A surface that sets greasy side chains beside positive charges poses a chemical problem: a binder must cover the former without burying the latter unpaired. This site on the antibiotic biosynthesis monooxygenase of Arthrobacter sp. MYb227 mixed isoleucines and phenylalanines with arginines, and the binder was a 113-residue nanobody. All structures and binding effects described here were predicted by computation, and none is an experimental finding.

Target sequence: MRRRKQEESIVGKSLKQHPSNAGTPIFAEVTFCVVARYTVRKAEITTVIENLQRLSQATKLEPGNLEYHFFQNLEESSEILVFERYTDGAAFKAHRESGHFQRFAIQEVIPRLLSRSVETFTAPPSA

Starting nanobody: EVQLVESGGGVVQPGGSLRLSCVASRIDFRDSVLAWYRQTPGNQRDWLATIFADGSTNYADSVKGRFTVSRDNAKNTVYLQMNSLRPEDTALYYCRDMYWDYWGQGTLVTVSS

In silico complex, binder last:
Amino acid sequence: MRRRKQEESIVGKSLKQHPSNAGTPIFAEVTFCVVARYTVRKAEITTVIENLQRLSQATKLEPGNLEYHFFQNLEESSEILVFERYTDGAAFKAHRESGHFQRFAIQEVIPRLLSRSVETFTAPPSA
Amino acid sequence: EVQLVESGGGVVQPGGSLRLSCVASRIDFRDSVLAWYRQTPGNQRDWLATIFADGSTNYADSVKGRFTVSRDNAKNTVYLQMNSLRPEDTALYYCRDMYWDYWGQGTLVTVSS
Repeated sequence: MRRRKQEESIVGKSLKQHPSNAGTPIFAEVTFCVVARYTVRKAEITTVIENLQRLSQATKLEPGNLEYHFFQNLEESSEILVFERYTDGAAFKAHRESGHFQRFAIQEVIPRLLSRSVETFTAPPSA
Repeated sequence: EVQLVESGGGVVQPGGSLRLSCVASRIDFRDSVLAWYRQTPGNQRDWLATIFADGSTNYADSVKGRFTVSRDNAKNTVYLQMNSLRPEDTALYYCRDMYWDYWGQGTLVTVSS
């Protein structure tokens, strides 16, 4: 569980058509998606949620963030899923290097977790 | 594949000092945020200290003033200097990459007379 792919990873394909690319438009624009799964120390759940709310508010102001949502598991309140969408991997890198990520995620949320996994992938933009 | 390898653990008397090392490979080390944790048998891993890419640090109250984290970007290494060691500091010490949750295998510190 502790190892992750190093997924700074592939910048998503552009959907932009290039005028010089005769005859074949680029069919797919992709976005950079992140799923983080947290198991929270039970005594820390309230504090983690409060810091995630602040992290979410600040993250949505990033020019490269397209979505940021977190969800508490209805069947197990210590489990939280975070879904994120960015314009590309560089935007996710900028997110992780931001003051609000350092302040709310690194300093407050992550130390209060029993476990964490982070998976990244590319996907078409939301409809 | 990212690897974190801790070393420097051993047996030391109360009041003594040890310096732990964590060597990272296949990581963008200059941009990384790394942390030290410890674990005693039957317990969860406890956060001790974090060092950010710019060299700034944060510490748990239990070790503040006794432990110092530092980094050497040329050697891809993070250090934990542990001073004024107590029997309660006996634990398996881990290095963690805070962005991707890679963990080392740990290095054992035993504080006993």

Numbering runs sequentially along each chain, without an antibody scheme. At the start, the binder's third complementarity-determining loop (CDR3) placed Met98, Tyr99 and Trp100 against the target's helices and paired Asp101 with target Arg116. CDR1, CDR2 and the framework supplied further contacts. Each candidate was made from the best design so far, called the working design, and compared with it.

## Candidate 1: Y99K and Y102D

What Y99K and Y102D did to predicted binding was reduce it sharply. In CDR3, Tyr99 had rested against target Arg96 and Phe101, while Tyr102 had hydrogen-bonded to the target backbone at Arg4 and Gln6. The variant could not be placed reliably, so the loss of these rings was only a plausible cause.

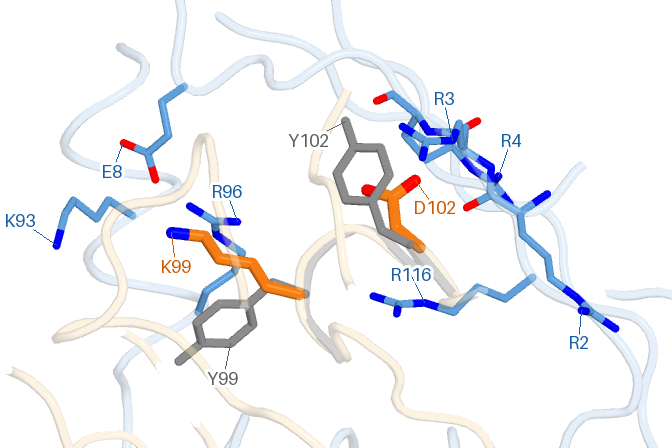
Y99K and Y102D laid onto the earlier pose, with old side chains gray, new ones orange and target residues, including Arg4 and Arg96, blue. In every panel, a dashed line is a polar contact in that particular model; the description keeps to bonds found in a majority of the models.

## Candidate 2: D31A and Y102F

Were D31A and Y102F adopted, the target was predicted to be held far more weakly. Alanine in CDR1 could not keep Asp31's salt bridge to target Lys93, although it removed a charge close to target Glu97. Phenylalanine lacked the hydrogen-bonding hydroxyl of binder Tyr102. No dependable pose emerged, and the starting design stayed.

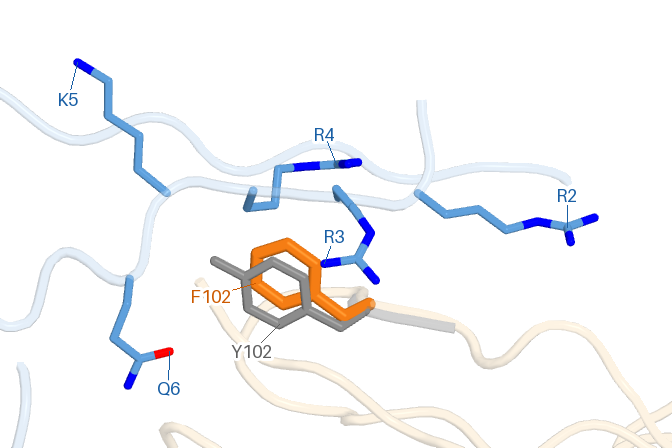
Y102F laid onto the earlier pose beside target Arg2 through Gln6.

## Candidate 3: F52Y

Assessed for binding, the F52Y variant was predicted to bind more strongly than the working design. In CDR2, Phe52 had lain against target Gln102, Ile106 and Gln107, and tyrosine kept the first two. Its hydroxyl may have suited this partly polar patch, but no new contact explained the gain. F52Y was carried forward.

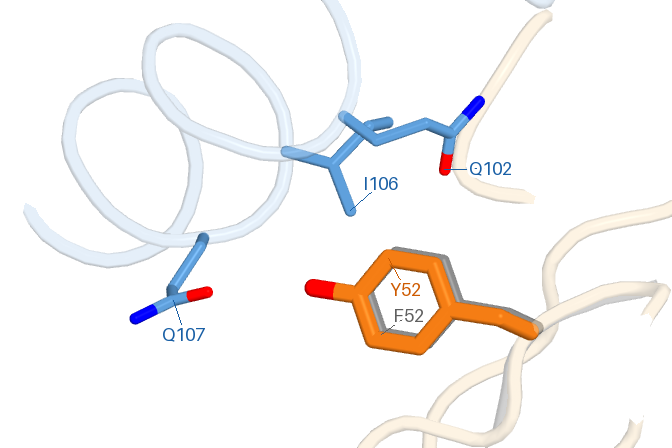
F52Y beside target Gln102, Ile106 and Gln107.

## Candidate 4: Y99I and D101E

With Y99I and D101E in CDR3, binding was expected to fall steeply. Tyr99 had touched target Arg96, Phe101 and Ile106 and hydrogen-bonded to Gln102, while binder Asp101 had formed a salt bridge with target Arg116. The variant's placement was too uncertain to show what replaced these contacts or to blame either edit.

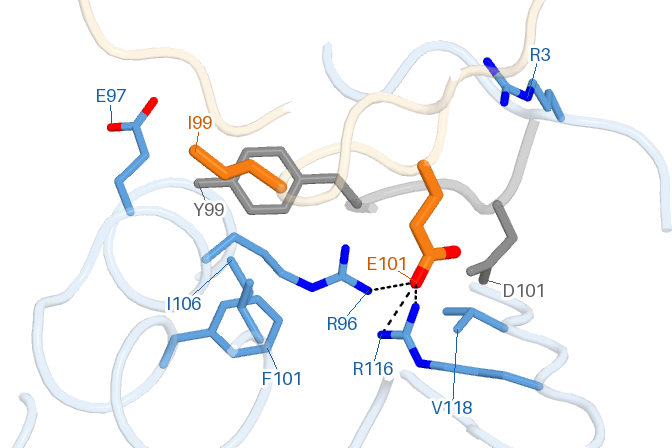
Y99I and D101E near target Arg96, Phe101, Ile106 and Arg116.

## Candidate 5: R96P and Y99K

Modelled with the target, the variant carrying R96P and Y99K seemed a far weaker binder. Proline removed the CDR3 arginine's positive charge from beside target Arg116, but lysine introduced another where Tyr99 had met target Arg96. Repulsion or a constrained loop may have contributed, although no trustworthy pose was available to check.

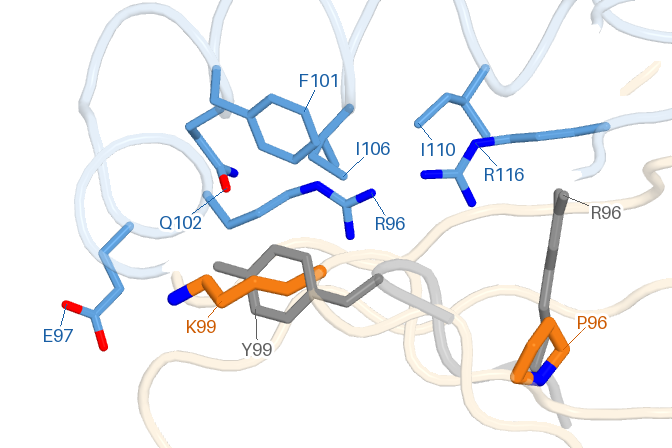
R96P and Y99K near target Arg96, Phe101 and Arg116.

## Candidate 6: R96H and Y99I

The effect of R96H with Y99I was to improve predicted binding. Binder His96, probably mostly neutral, only grazed target Arg116 and may have relieved the earlier repulsion. Ile99 kept side-chain contact and a backbone hydrogen bond with target Arg96 but gave up the tyrosine's other interactions.

The pose shifted: binder Met98 reached target Pro111, Trp100 reached target Lys93, and Asp31 lost its salt bridge. The contrast with candidate 4 suggested that the effect of Ile99 depended on its neighbours. Both edits were kept.

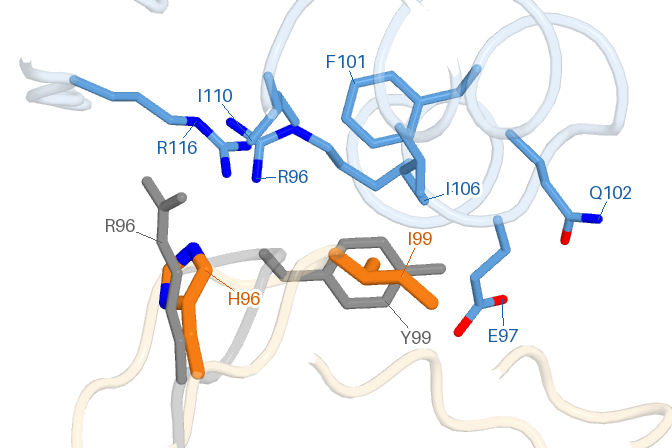
R96H and Y99I near target Arg96, Gln102 and Arg116.

## Candidate 7: I99Y and W100F

Had I99Y and W100F been adopted, the predicted hold on the target would have been much weaker. Tyr99 regained target Phe101, Gln102 and Ile106. However, Trp100 had spanned target Phe92, Lys93 and Arg96, and Phe100 reached only Arg96. The pose shifted and binder Met98 left target Pro111. Together, these losses may have outweighed the restored contacts.

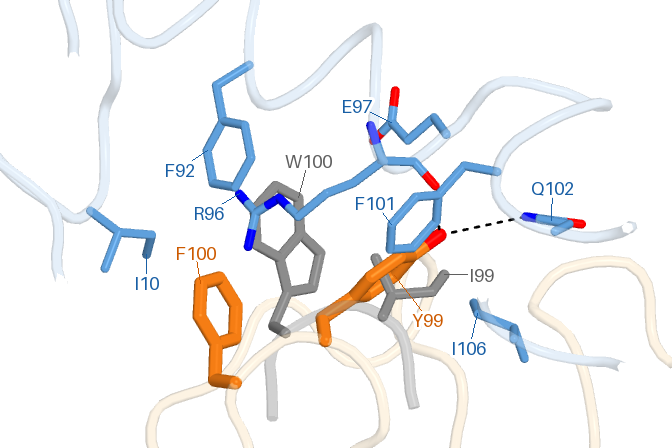
I99Y and W100F near target Phe92, Arg96, Phe101 and Gln102.

## Candidate 8: D101Y

On assessment, the D101Y variant was predicted to bind far less strongly than the working design. This lone CDR3 edit replaced the carboxylate paired with target Arg116 by a bulky neutral ring. No pose was convincing, but the result suggested that the position needed an acid, had little room for a ring, or both.

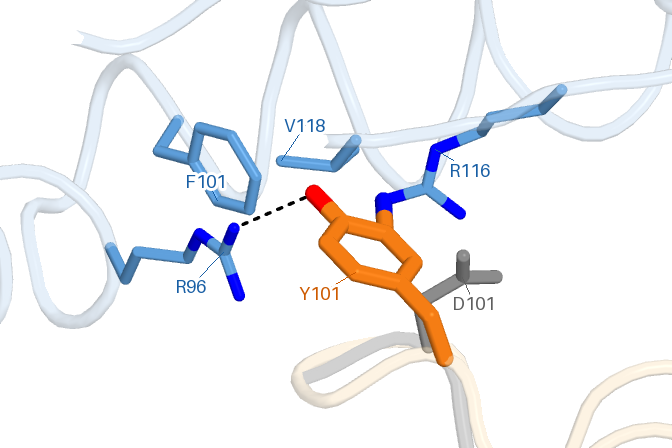
D101Y near target Arg96, Arg116 and Val118.

## Candidate 9: Y52F and N58P

Once Y52F and N58P were made in CDR2, binding was expected to decrease greatly. Phe52 kept target Gln102 and Ile106 and added Gln107, while Pro58 lost the asparagine's faint contact with Gln107. These small differences did not explain the drop. Proline may have strained the backbone, compounding the reversal of candidate 3.

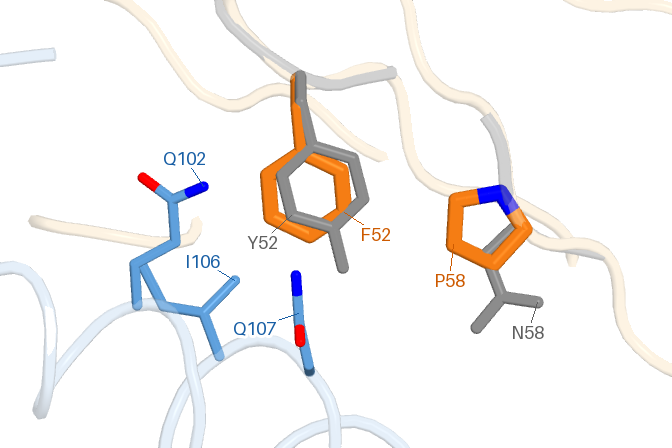
Y52F and N58P near target Gln102, Ile106 and Gln107, with the old binder laid onto the new pose.

## Candidate 10: Y52R and D101P

In the model, Y52R with D101P appeared to make a much weaker binder. Arginine put a charge where Tyr52 had covered target Ile106, and proline removed the acid facing target Arg116. Either could have been costly, and the complex had no well-defined arrangement.

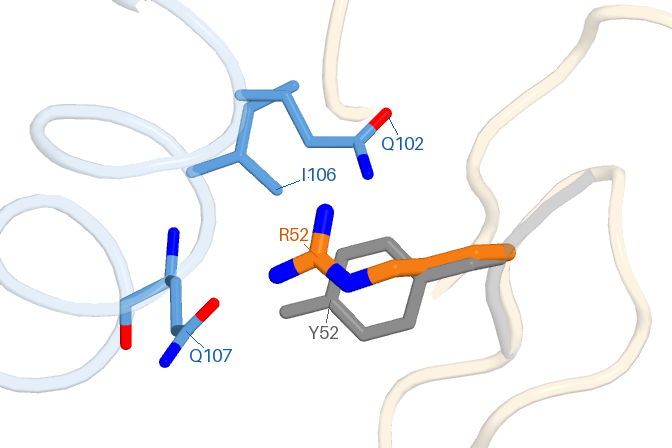
Y52R laid onto the earlier pose beside target Gln102, Ile106 and Gln107.

## Candidate 11: V33I and M98Q

What V33I and M98Q did was greatly reduce computed binding. In CDR1, Ile33 kept the valine's contact with target Ile106 and added Gln102. In CDR3, Met98 had nestled against target Ile106, Ile110 and Pro111 with a backbone hydrogen bond to Arg116, whereas Gln98 retained only Ile106. A polar amide probably suited this hydrophobic patch poorly.

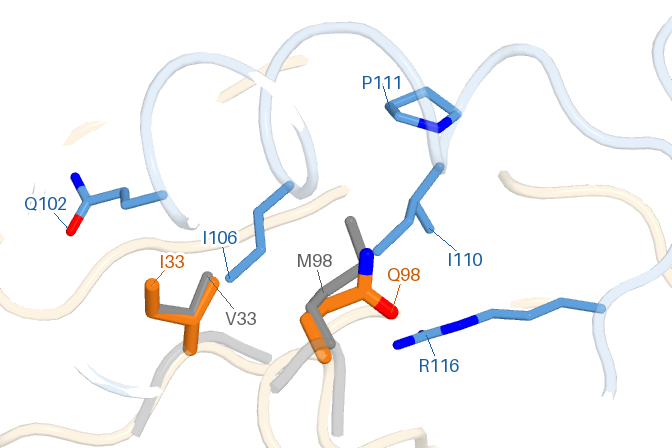
V33I and M98Q near target Ile106, Ile110 and Pro111.

## Candidate 12: W100F and D101E

If W100F and D101E were adopted, the target was expected to be held far more loosely. Glutamate preserved the charge facing target Arg116, while phenylalanine shrank the ring that had covered target Phe92, Lys93 and Arg96. The new contacts could not be established, but the result echoed candidate 7, which also lacked Trp100.

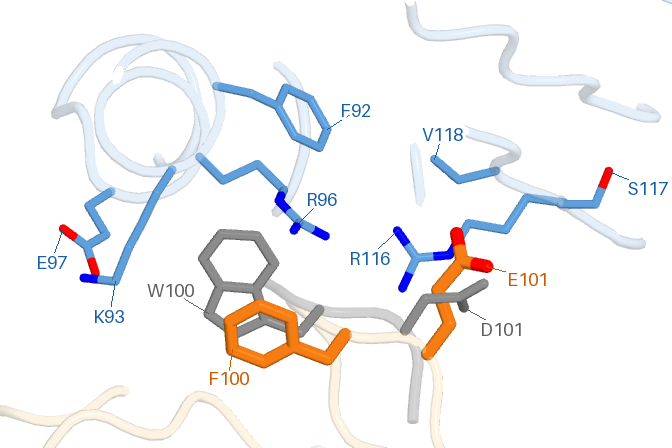
W100F and D101E near target Phe92, Lys93, Arg96 and Arg116.

## Candidate 13: N58S and D101E

When N58S and D101E were assessed, the variant was predicted to bind more strongly than the working design. Asp101 had paired with target Arg116 alone, whereas the longer Glu101 formed salt bridges to both target Arg96 and Arg116 and touched Val118. Binder His96 also gained a hydrogen bond to target Arg116.

In CDR2, Asn58 had brushed target Gln107, and Ser58 made no lasting contact. Glutamate's reach was thus a plausible explanation, although the two edits were not separated. Both entered the working design.

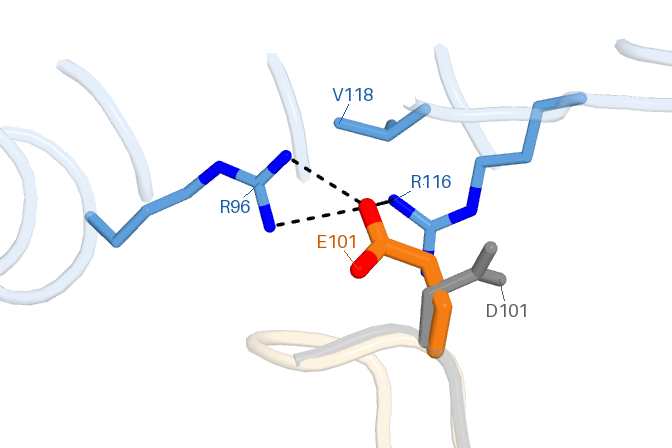
D101E beside target Arg96, Arg116 and Val118.

## Candidate 14: I99D

With I99D in place, binding was expected to decrease. In CDR3, Asp99 formed a salt bridge with target Arg96, but the isoleucine's packing and backbone hydrogen bond there were lost, and the binder took a different pose. Another acid may have offered little to an arginine already paired with binder Glu101.

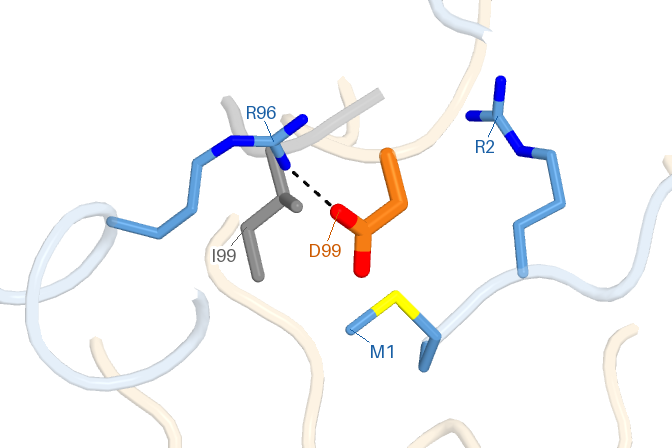
I99D near target Met1, Arg2 and Arg96, with the old binder laid onto the new pose.

## Candidate 15: M98S and W100Y

Modelled in the complex, the variant with M98S and W100Y looked a far weaker binder. Serine was probably too short and polar to replace Met98 against target Ile106, Ile110 and Pro111, and tyrosine offered target Phe92 and Lys93 less surface than Trp100. Without a credible pose, this remained an inference.

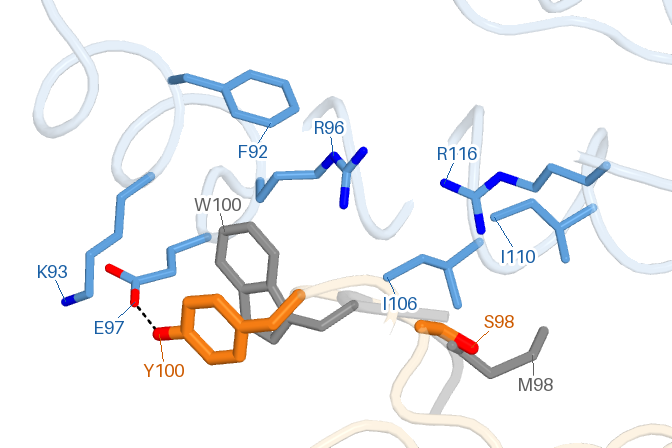
M98S and W100Y near target Phe92, Arg96, Ile106 and Ile110.

## Candidate 16: D97V and I99Y

The effect of D97V with I99Y was to cut predicted binding severely. Like Asp97, Val97 scarcely met target Arg116. The binder sat differently, and Tyr99 touched target Arg96 without the backbone hydrogen bond of Ile99. Asp97 may have helped shape CDR3, but the contacts did not establish this. Neither edit was kept.

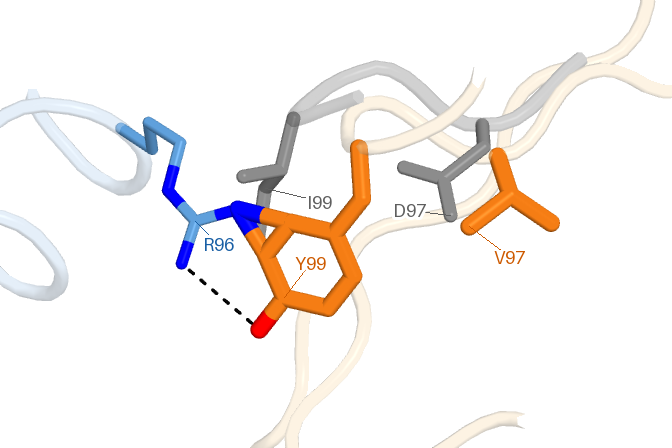
D97V and I99Y near target Arg96, with the old binder laid onto the new pose.

## The resulting design

Candidate 13 was the best overall, carrying F52Y, N58S, R96H, Y99I and D101E. It was predicted to bind far better than the starting nanobody, and its interface was modelled with confidence.

Final sequence: EVQLVESGGGVVQPGGSLRLSCVASRIDFRDSVLAWYRQTPGNQRDWLATIYADGSTSYADSVKGRFTVSRDNAKNTVYLQMNSLRPEDTALYYCHDMIWEYWGQGTLVTVSS

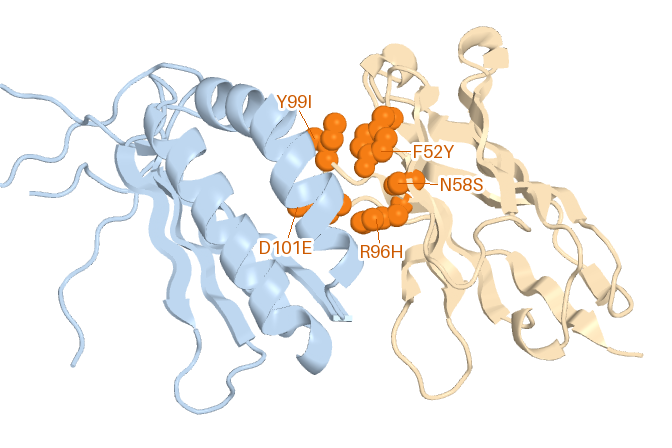
The whole final complex, with the target pale blue, the binder pale orange and side chains that differ from the start as orange spheres.

The predictions favored an interface centred on CDR3. Binder position 98 suited a long hydrophobic side chain, methionine, against target Ile106, Ile110 and Pro111. Position 100 suited tryptophan's broad ring across target Phe92, Lys93 and Arg96. Position 101 called for an acid, with glutamate able to reach both target Arg96 and Arg116. Binder His96 and Ile99 were favored as a pair, which removed a like charge from beside target Arg116.

Around this core, tyrosine was preferred to phenylalanine at binder position 52, facing target Gln102, Ile106 and Gln107. Binder Val33 also touched Ile106. Framework Gln44, Asp46 and Trp47 met target Leu114, Arg41 and Pro111 respectively, but were never varied.

The predictions disfavored aspartate at binder position 99 and tyrosine at 101. They also disfavored combinations containing polar residues at 98, smaller rings at 100, lysine at 99 or new prolines in the binding loops. Context mattered, since Y99I and D101E fared badly as an early pair yet both appeared in the final design. Overall, the favored binder kept the hydrophobic patch covered and met the target's neighbouring arginines with one acid long enough to reach both.